# Designing a minibinder against a Colwellia GNAT family N-acetyltransferase

Target, a GNAT family N-acetyltransferase from unclassified Colwellia (possibly one domain of the protein): MSSTMIIRRYKDDDFEQLAEIYNTAHPDEFYREEGQFSLLPWTEDKHILALLDSSDVYVYEDGAILGFCGYLGRKINWLFVEPNARGKGVAAKLLSYIVPKLPSNAFLFVLKSNVRAIALYEKFGFVAQQEFMIDFQGRNIMLTKMIIKNLSSA

Starting design, a 67-residue minibinder: LLKLSYTEFMLINLRENLRGIQNLPDPNSPKSKAQKEWVRKQIKIYEEKDKKEKAEKARREGGGELQ

Predicted structure:
């Protein structure tokens, strides 16, 4: 029998599952940064429902929702995988699904210290374009803007 | 190396995305208009925050010691 997984559009009933994945996985992006950060949970973000409604959001479902991704215009806002589902290729399958849908020069920001995410994005054709040092909650963090360019024979 | 406040970074992010929506094939569809409206509202919020933060910084630097 073929795979039981599906990638489908987000629907409003998914919000609680996505919020739990986000609230659990988002702090893990900071795993190489020193200290603790106060990160806003989606349940406390009064703007998140409007942002989700304005975005193209897709979920990876295999019994339960195991990950999701989304973009608004050219900017990729989310690529998150349930921590206990890591190592199953969920993020790569989500990227494979959305990259053909993206306009040229789609872009994202990622912590420079998040070497796993950067390596994954590079596998899909994203390249680092610019770095920013940001004062975030009294700490300096380094962000990398990555863009996806047209494929070439190179 | 570009050094930014969080507010300045958010503005770069939001302005880049607004430009991105304008460069789509259908930038005036109902969907794209809703996206631009959301982004413009966020830009306005962060521009006001940036103005306040810069005014406070100028006061500290022009007025002496930070305590």

The site spans a helical stretch of the target, from Lys46 to Ser54, and nearby strands carrying Leu72, Lys75, Asn77, Phe109, Glu131 to Phe136 and Leu143. The binder's N-terminal loop makes backbone hydrogen bonds with target Met133 and Asp135. Its first helix crosses the strands, and its second meets the helical stretch.

All structures and binding effects here are computed, and only experiments could confirm them. Each step is compared with the working design, the best one up to that point.

## 1. K3W/Y6R/F9V

K3W/Y6R/F9V makes predicted binding much weaker and is discarded. In the first helix, binder Phe9 sits among target Phe109, Phe132, Ile134 and Leu143, while valine only grazes the last two. Arg6 keeps Tyr6's contact with target Phe136 but loses Ile134 and the backbone hydrogen bond to Asp135. Trp3 adds contact with target Asn140. Lost hydrophobic packing is a likely cause, though the substitutions cannot be separated.

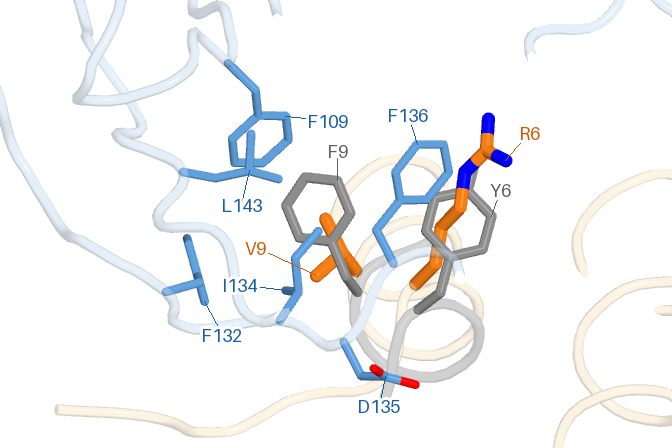
F9V and Y6R near target Phe109, Phe132, Ile134 and Phe136, with old side chains in gray, new ones in orange and target residues in blue. In every panel, a dashed line is a polar contact in that particular model; only those that persist from model to model count as bonds in the text.

## 2. V39Y

With V39Y, predicted binding is stronger, and this becomes the working design. In the second helix, Val39 brushes target Leu72, whereas tyrosine lies lightly against Ala50, Leu51 and Ser54. The whole binder shifts. Its Leu2 gains a backbone hydrogen bond to target Glu131 and its Met10 meets His47, while its Phe9 leaves Phe132 and its Glu16 trades a salt bridge with Lys145 for contact with Lys75. The benefit may come from this repositioning, since the tyrosine itself touches so little.

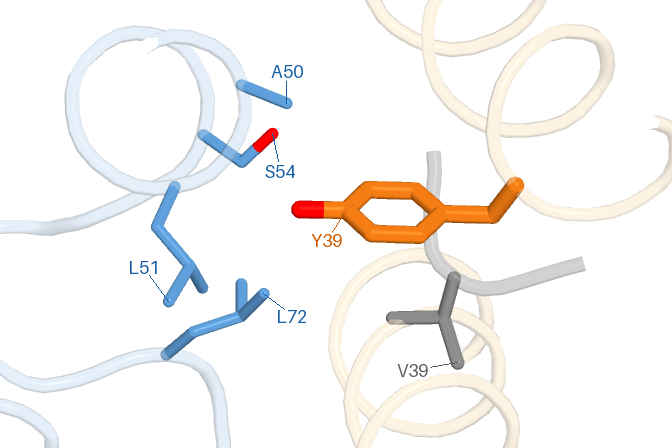
V39Y beside target Ala50, Leu51, Ser54 and Leu72.

## 3. N17T

N17T gives much weaker predicted binding and is dropped. Binder Asn17, in the first helix, rests against target Leu72 and hydrogen-bonds to Lys75. Threonine keeps only the Leu72 contact. A short, β-branched side chain probably cannot reach far enough across this surface, and it also suits a helix poorly.

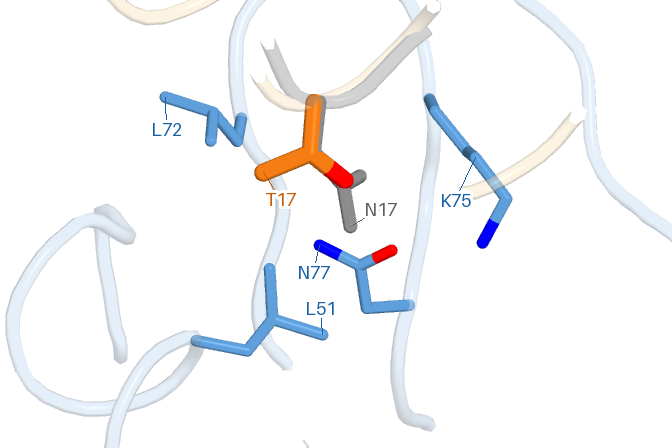
N17T among target Leu51, Leu72, Lys75 and Asn77.

## 4. I12V/N13M/Y39W

Predicted binding is about the same after I12V/N13M/Y39W, so the working design stands. Binder Met13 lies more fully against target Lys75 and Phe109 than asparagine does, and Trp39 settles against His47, Ala50 and Leu51. Val12 gives up a faint contact with target Phe132, and binder Met10 leaves His47. The added packing brings no net benefit, although opposing effects could be cancelling.

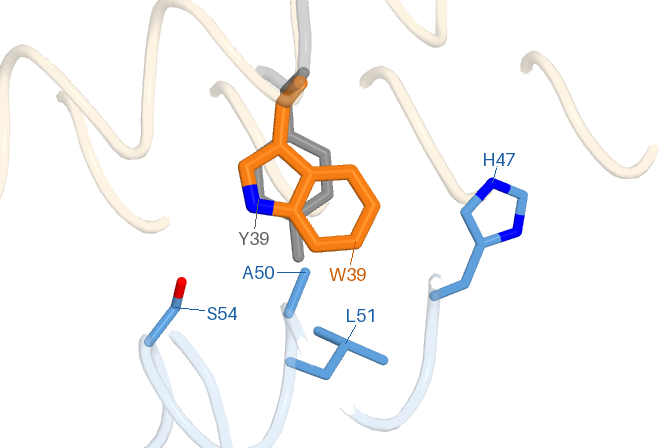
Y39W beside target His47, Ala50, Leu51 and Ser54.

## 5. L1E/F9L/M10Y

L1E/F9L/M10Y weakens predicted binding and is not kept. Binder Leu1 covers target Glu131, Phe132, Met133 and Met142, but glutamate retains only Met142. Leu9 holds target Ile134 and Leu143 yet misses Phe109, perhaps for want of an aromatic ring. Tyr10 adds a hydrogen bond to target His47, which does not rescue the combination.

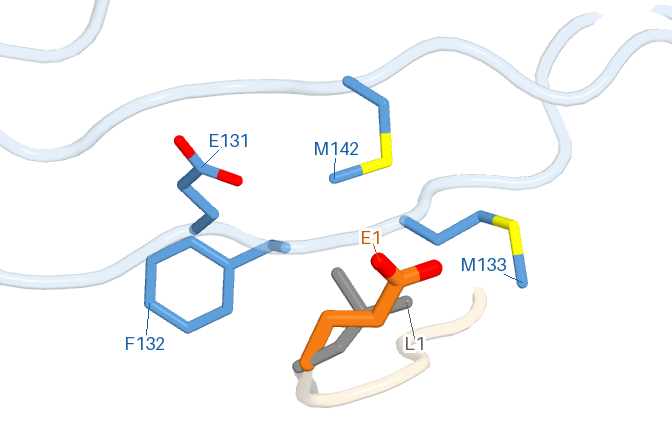
L1E near target Glu131, Phe132, Met133 and Met142.

## 6. L14I/E16P/N17I

After L14I/E16P/N17I, predicted binding is far weaker, and the variant is set aside. It cannot be placed reliably on the target, so its contacts are unknown. In the working design, Leu14 skims target His47, Glu16 lies against Lys75 and Phe107, and Asn17 engages Leu72 and Lys75. Proline lacks the backbone NH that a helix needs, and the flanking isoleucines are β-branched, so a distorted first helix is a plausible explanation.

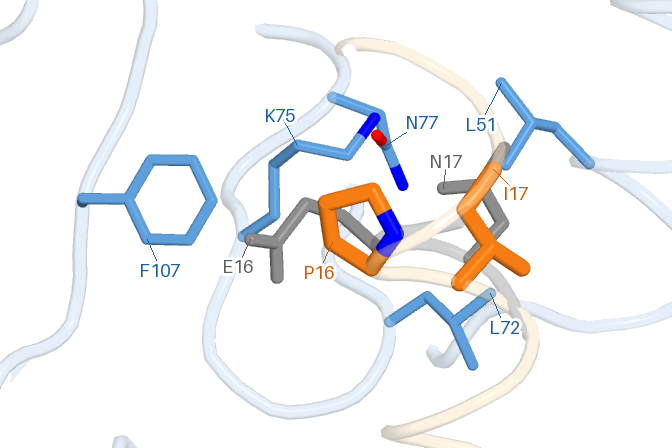
N17I and E16P, with the variant laid onto the earlier design's pose, near target Leu72, Lys75, Asn77 and Phe107.

## 7. L1N

L1N leaves predicted binding essentially unchanged and is not adopted. Asparagine gives up the N-terminal leucine's packing and keeps only a glancing contact with target Glu131. Binder Leu2 also loses its backbone hydrogen bond to that residue. The tip of the loop seems to contribute little, which points to the other substitutions in step 5 as the likelier source of that loss.

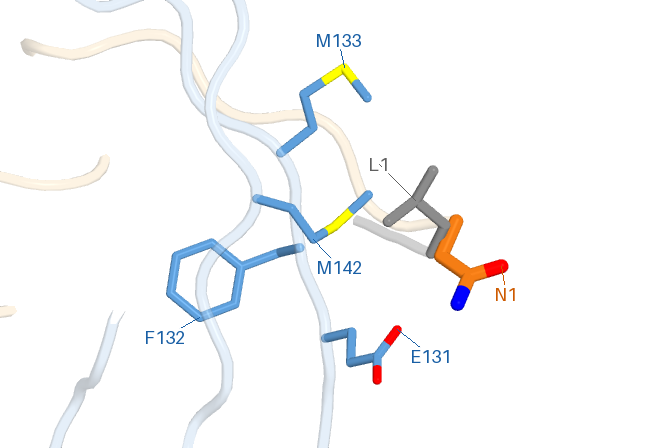
L1N near target Glu131, Phe132, Met133 and Met142.

## 8. Y39Q

Y39Q makes no appreciable difference to predicted binding, and Tyr39 stays. Glutamine keeps just a light touch on target Ala50. Elsewhere, binder Asn17 loses its hydrogen bond to target Lys75 but meets Leu51, and binder Lys31 swaps its salt bridge with Asp53 for a hydrogen bond to that residue's backbone. Position 39 apparently needs no ring, so the gain in step 2 may reflect replacing valine with something longer and more at home in a helix.

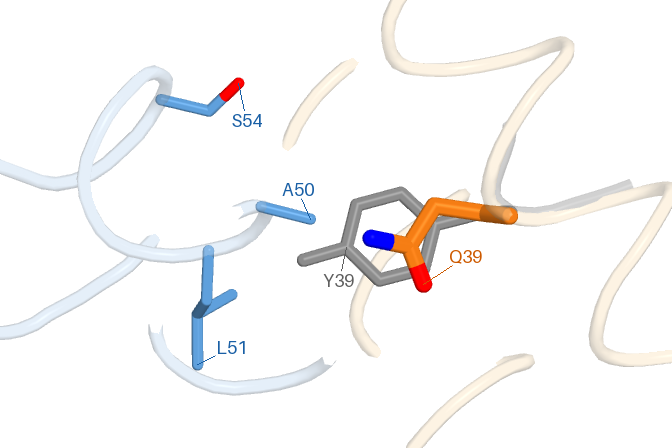
Y39Q beside target Ala50, Leu51 and Ser54.

## 9. K31Y/Q35W/Q42R

Predicted binding is weaker with K31Y/Q35W/Q42R, which is discarded. All three lie in the binder's second helix. Tyr31 replaces the salt bridge to target Asp53 with a hydrogen bond to its backbone. Trp35 lies against target Ala50, Asp53 and Ser54 but lacks glutamine's hydrogen bonds to Asp53. Arg42 hydrogen-bonds to target His47 while bringing positive charge close to Lys46. Lost polar pairing and charge repulsion may both contribute.

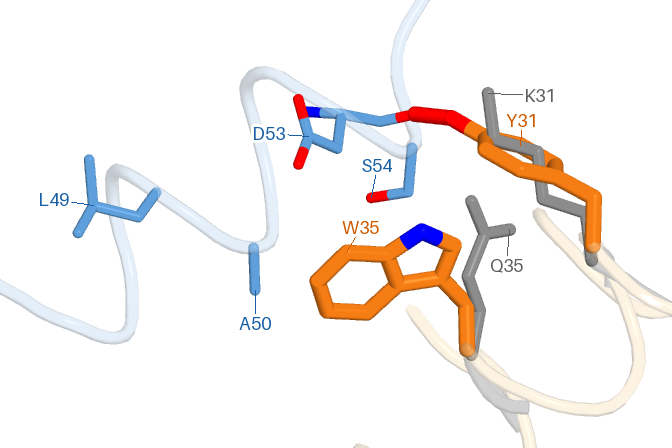
Q35W and K31Y near target Leu49, Ala50, Asp53 and Ser54.

## 10. L1A/F9N/Y46W

L1A/F9N/Y46W also yields weaker predicted binding and is left behind. Binder Ala1 reaches only target Met142. Asn9 keeps Ile134 but loses Phe109 and Leu143, putting a small polar group on a hydrophobic patch. In the second helix, Trp46 loses tyrosine's hydrogen bond to target His47 and most of its contact there. Given step 7, positions 9 and 46 are the likelier causes.

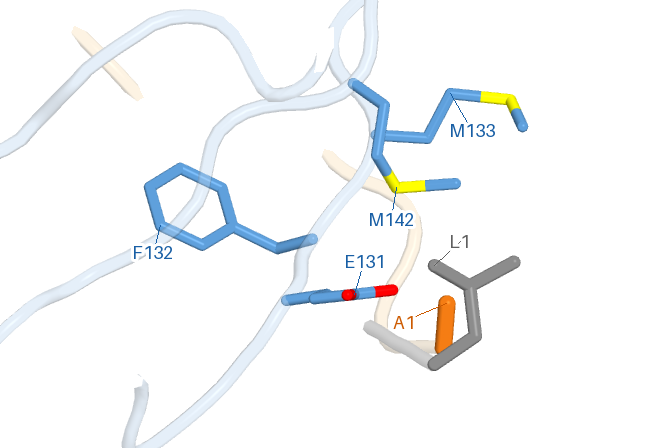
L1A near target Glu131, Phe132, Met133 and Met142.

## 11. L1I/K3M/G20V

The L1I/K3M/G20V variant has weaker predicted binding and is not carried forward. Binder Ile1 keeps target Glu131 and Met142 but loses Phe132 and Met133, while Met3 rests on Met133 as lysine does. Val20 presses against target Leu72 and Gly73, which glycine only approaches. Binder Glu16 loses target Lys75, and the salt bridge from binder Lys31 to Asp53 breaks. Valine may crowd the first helix, but the contacts do not settle the cause.

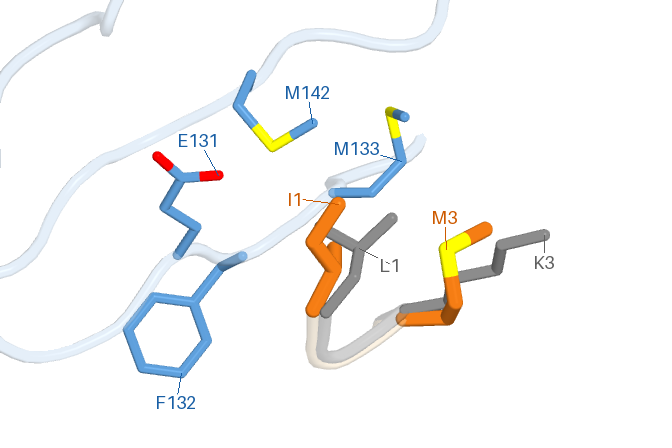
L1I and K3M along target Glu131, Phe132, Met133 and Met142.

## 12. F9Y/N17H/S32R

F9Y/N17H/S32R strengthens predicted binding, and all three substitutions enter the working design. Binder Tyr9 keeps target Phe109, Ile134 and Leu143 and adds Phe132. His17 spans target Leu51 and Leu72 and hydrogen-bonds to Asn77 in place of Lys75. Arg32 reaches the backbone of target Ser54, where serine makes no lasting contact. Binder Leu1 loses some packing. Each longer side chain could help, and none can be credited alone.

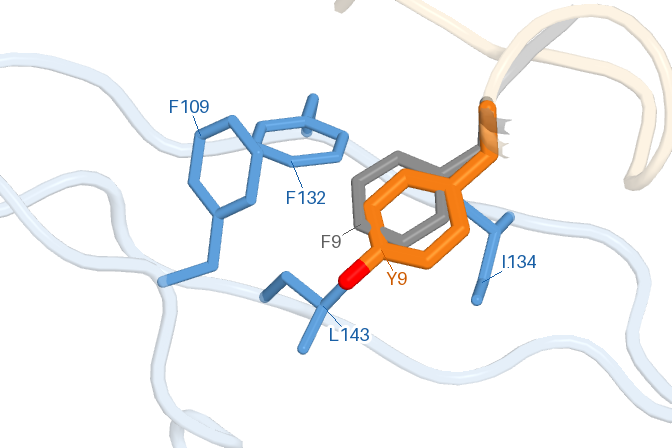
F9Y among target Phe109, Phe132, Ile134 and Leu143.

## 13. Y9G

With Y9G, predicted binding is much weaker, so Tyr9 is retained. Glycine loses the ring's contacts with target Phe109, Phe132, Ile134 and Leu143, leaving that hydrophobic patch uncovered, and may also loosen the helix. This single substitution supports the idea that smaller residues at position 9 contribute to the losses in steps 1, 5 and 10.

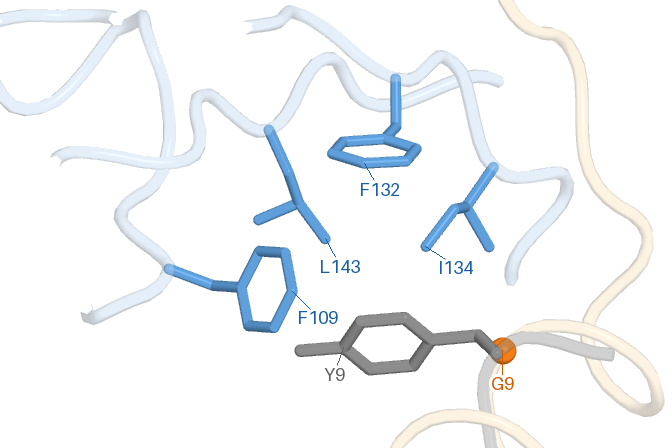
Y9G among target Phe109, Phe132, Ile134 and Leu143.

## 14. K3E/L4I/I21M

Weaker predicted binding follows K3E/L4I/I21M, and the working design is unchanged. In the binder's loop, Glu3 still rests on target Met133, while Ile4 gains Ile134 but loses the backbone hydrogen bond to Asp135. Met21 keeps target Leu72 and loses Ser54. Binder Arg32 and Gln35 also let go of Ser54, and Tyr9 leaves Phe132. The cost may be spread across both ends of the interface.

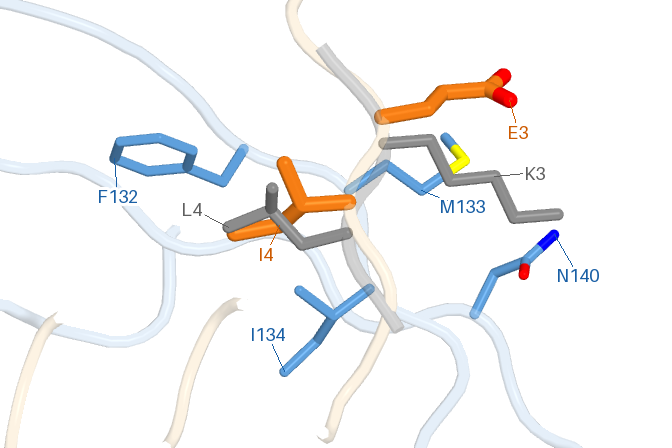
L4I and K3E near target Phe132, Met133, Ile134 and Asn140.

## 15. H17M

H17M holds predicted binding roughly level, and His17 stays. Methionine gives up the hydrogen bond to target Asn77 but lies across Leu51, Leu72, Lys75 and Asn77, while binder Tyr39 gains a hydrogen bond to Ser54. Packing seems able to stand in for polar bonding here. Together with step 3, this suggests that reach and shape matter more than polarity at position 17.

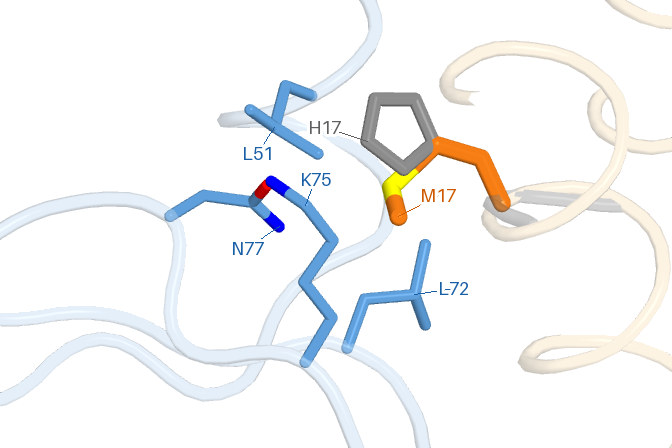
H17M among target Leu51, Leu72, Lys75 and Asn77.

## 16. L14F

Predicted binding hardly moves with L14F, which is not adopted. Phenylalanine makes fuller contact with target His47 than leucine does, and binder Tyr6 regains its backbone hydrogen bond to Asp135. However, binder Gln42 loses His47, Tyr46 loses its hydrogen bond there, and Arg32 leaves Ser54. The ring may simply exchange one set of His47 contacts for another.

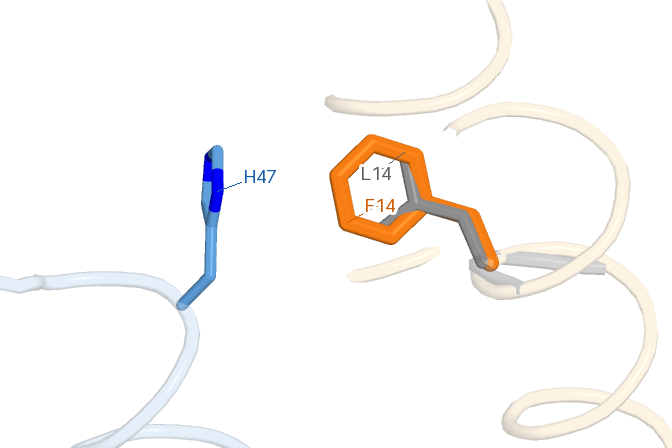
L14F beside target His47.

## The final design and what the target wants

The best design comes from step 12 and carries F9Y/N17H/S32R/V39Y. Its predicted binding is much stronger than that of the starting design, and its interface is modelled with confidence.

Final design: LLKLSYTEYMLINLREHLRGIQNLPDPNSPKRKAQKEWYRKQIKIYEEKDKKEKAEKARREGGGELQ

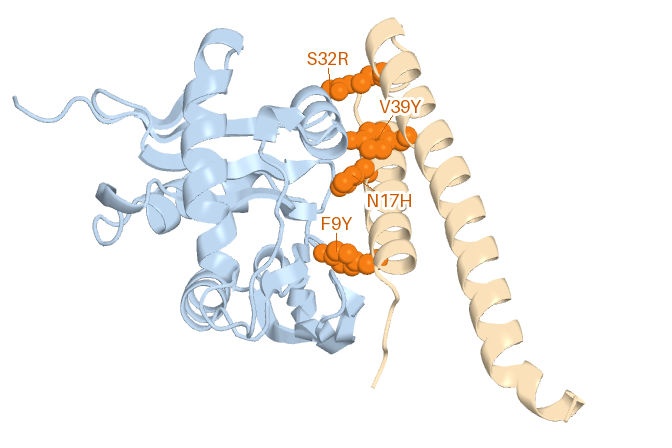
The whole final complex, with the target in pale blue, the binder in pale orange and the side chains that differ from the start as orange spheres.

The predictions favor a large aromatic residue at binder position 9, covering target Phe109, Phe132, Ile134 and Leu143. At position 17 they favor a side chain that reaches across target Leu51 and Leu72 toward Asn77, with histidine and methionine serving about equally. Position 39 does better with tyrosine than valine and also accepts glutamine. Position 1 tolerates losing its packing, and extra bulk at position 14 adds nothing evident.

With less certainty, since the evidence comes from combined substitutions, they favor keeping the backbone pairing of binder Leu2 and Leu4 with target Met133 and Asp135. The same goes for hydrogen-bonding side chains along the second helix: binder Arg32 to target Ser54, Gln35 to Asp53 and Tyr46 to His47.

The clearest things to avoid in these models are a small residue at position 9 and a short, β-branched one at position 17. Proline in the first helix, valine at position 20 and positive charge near target Lys46 are also suspect, though none is tested alone.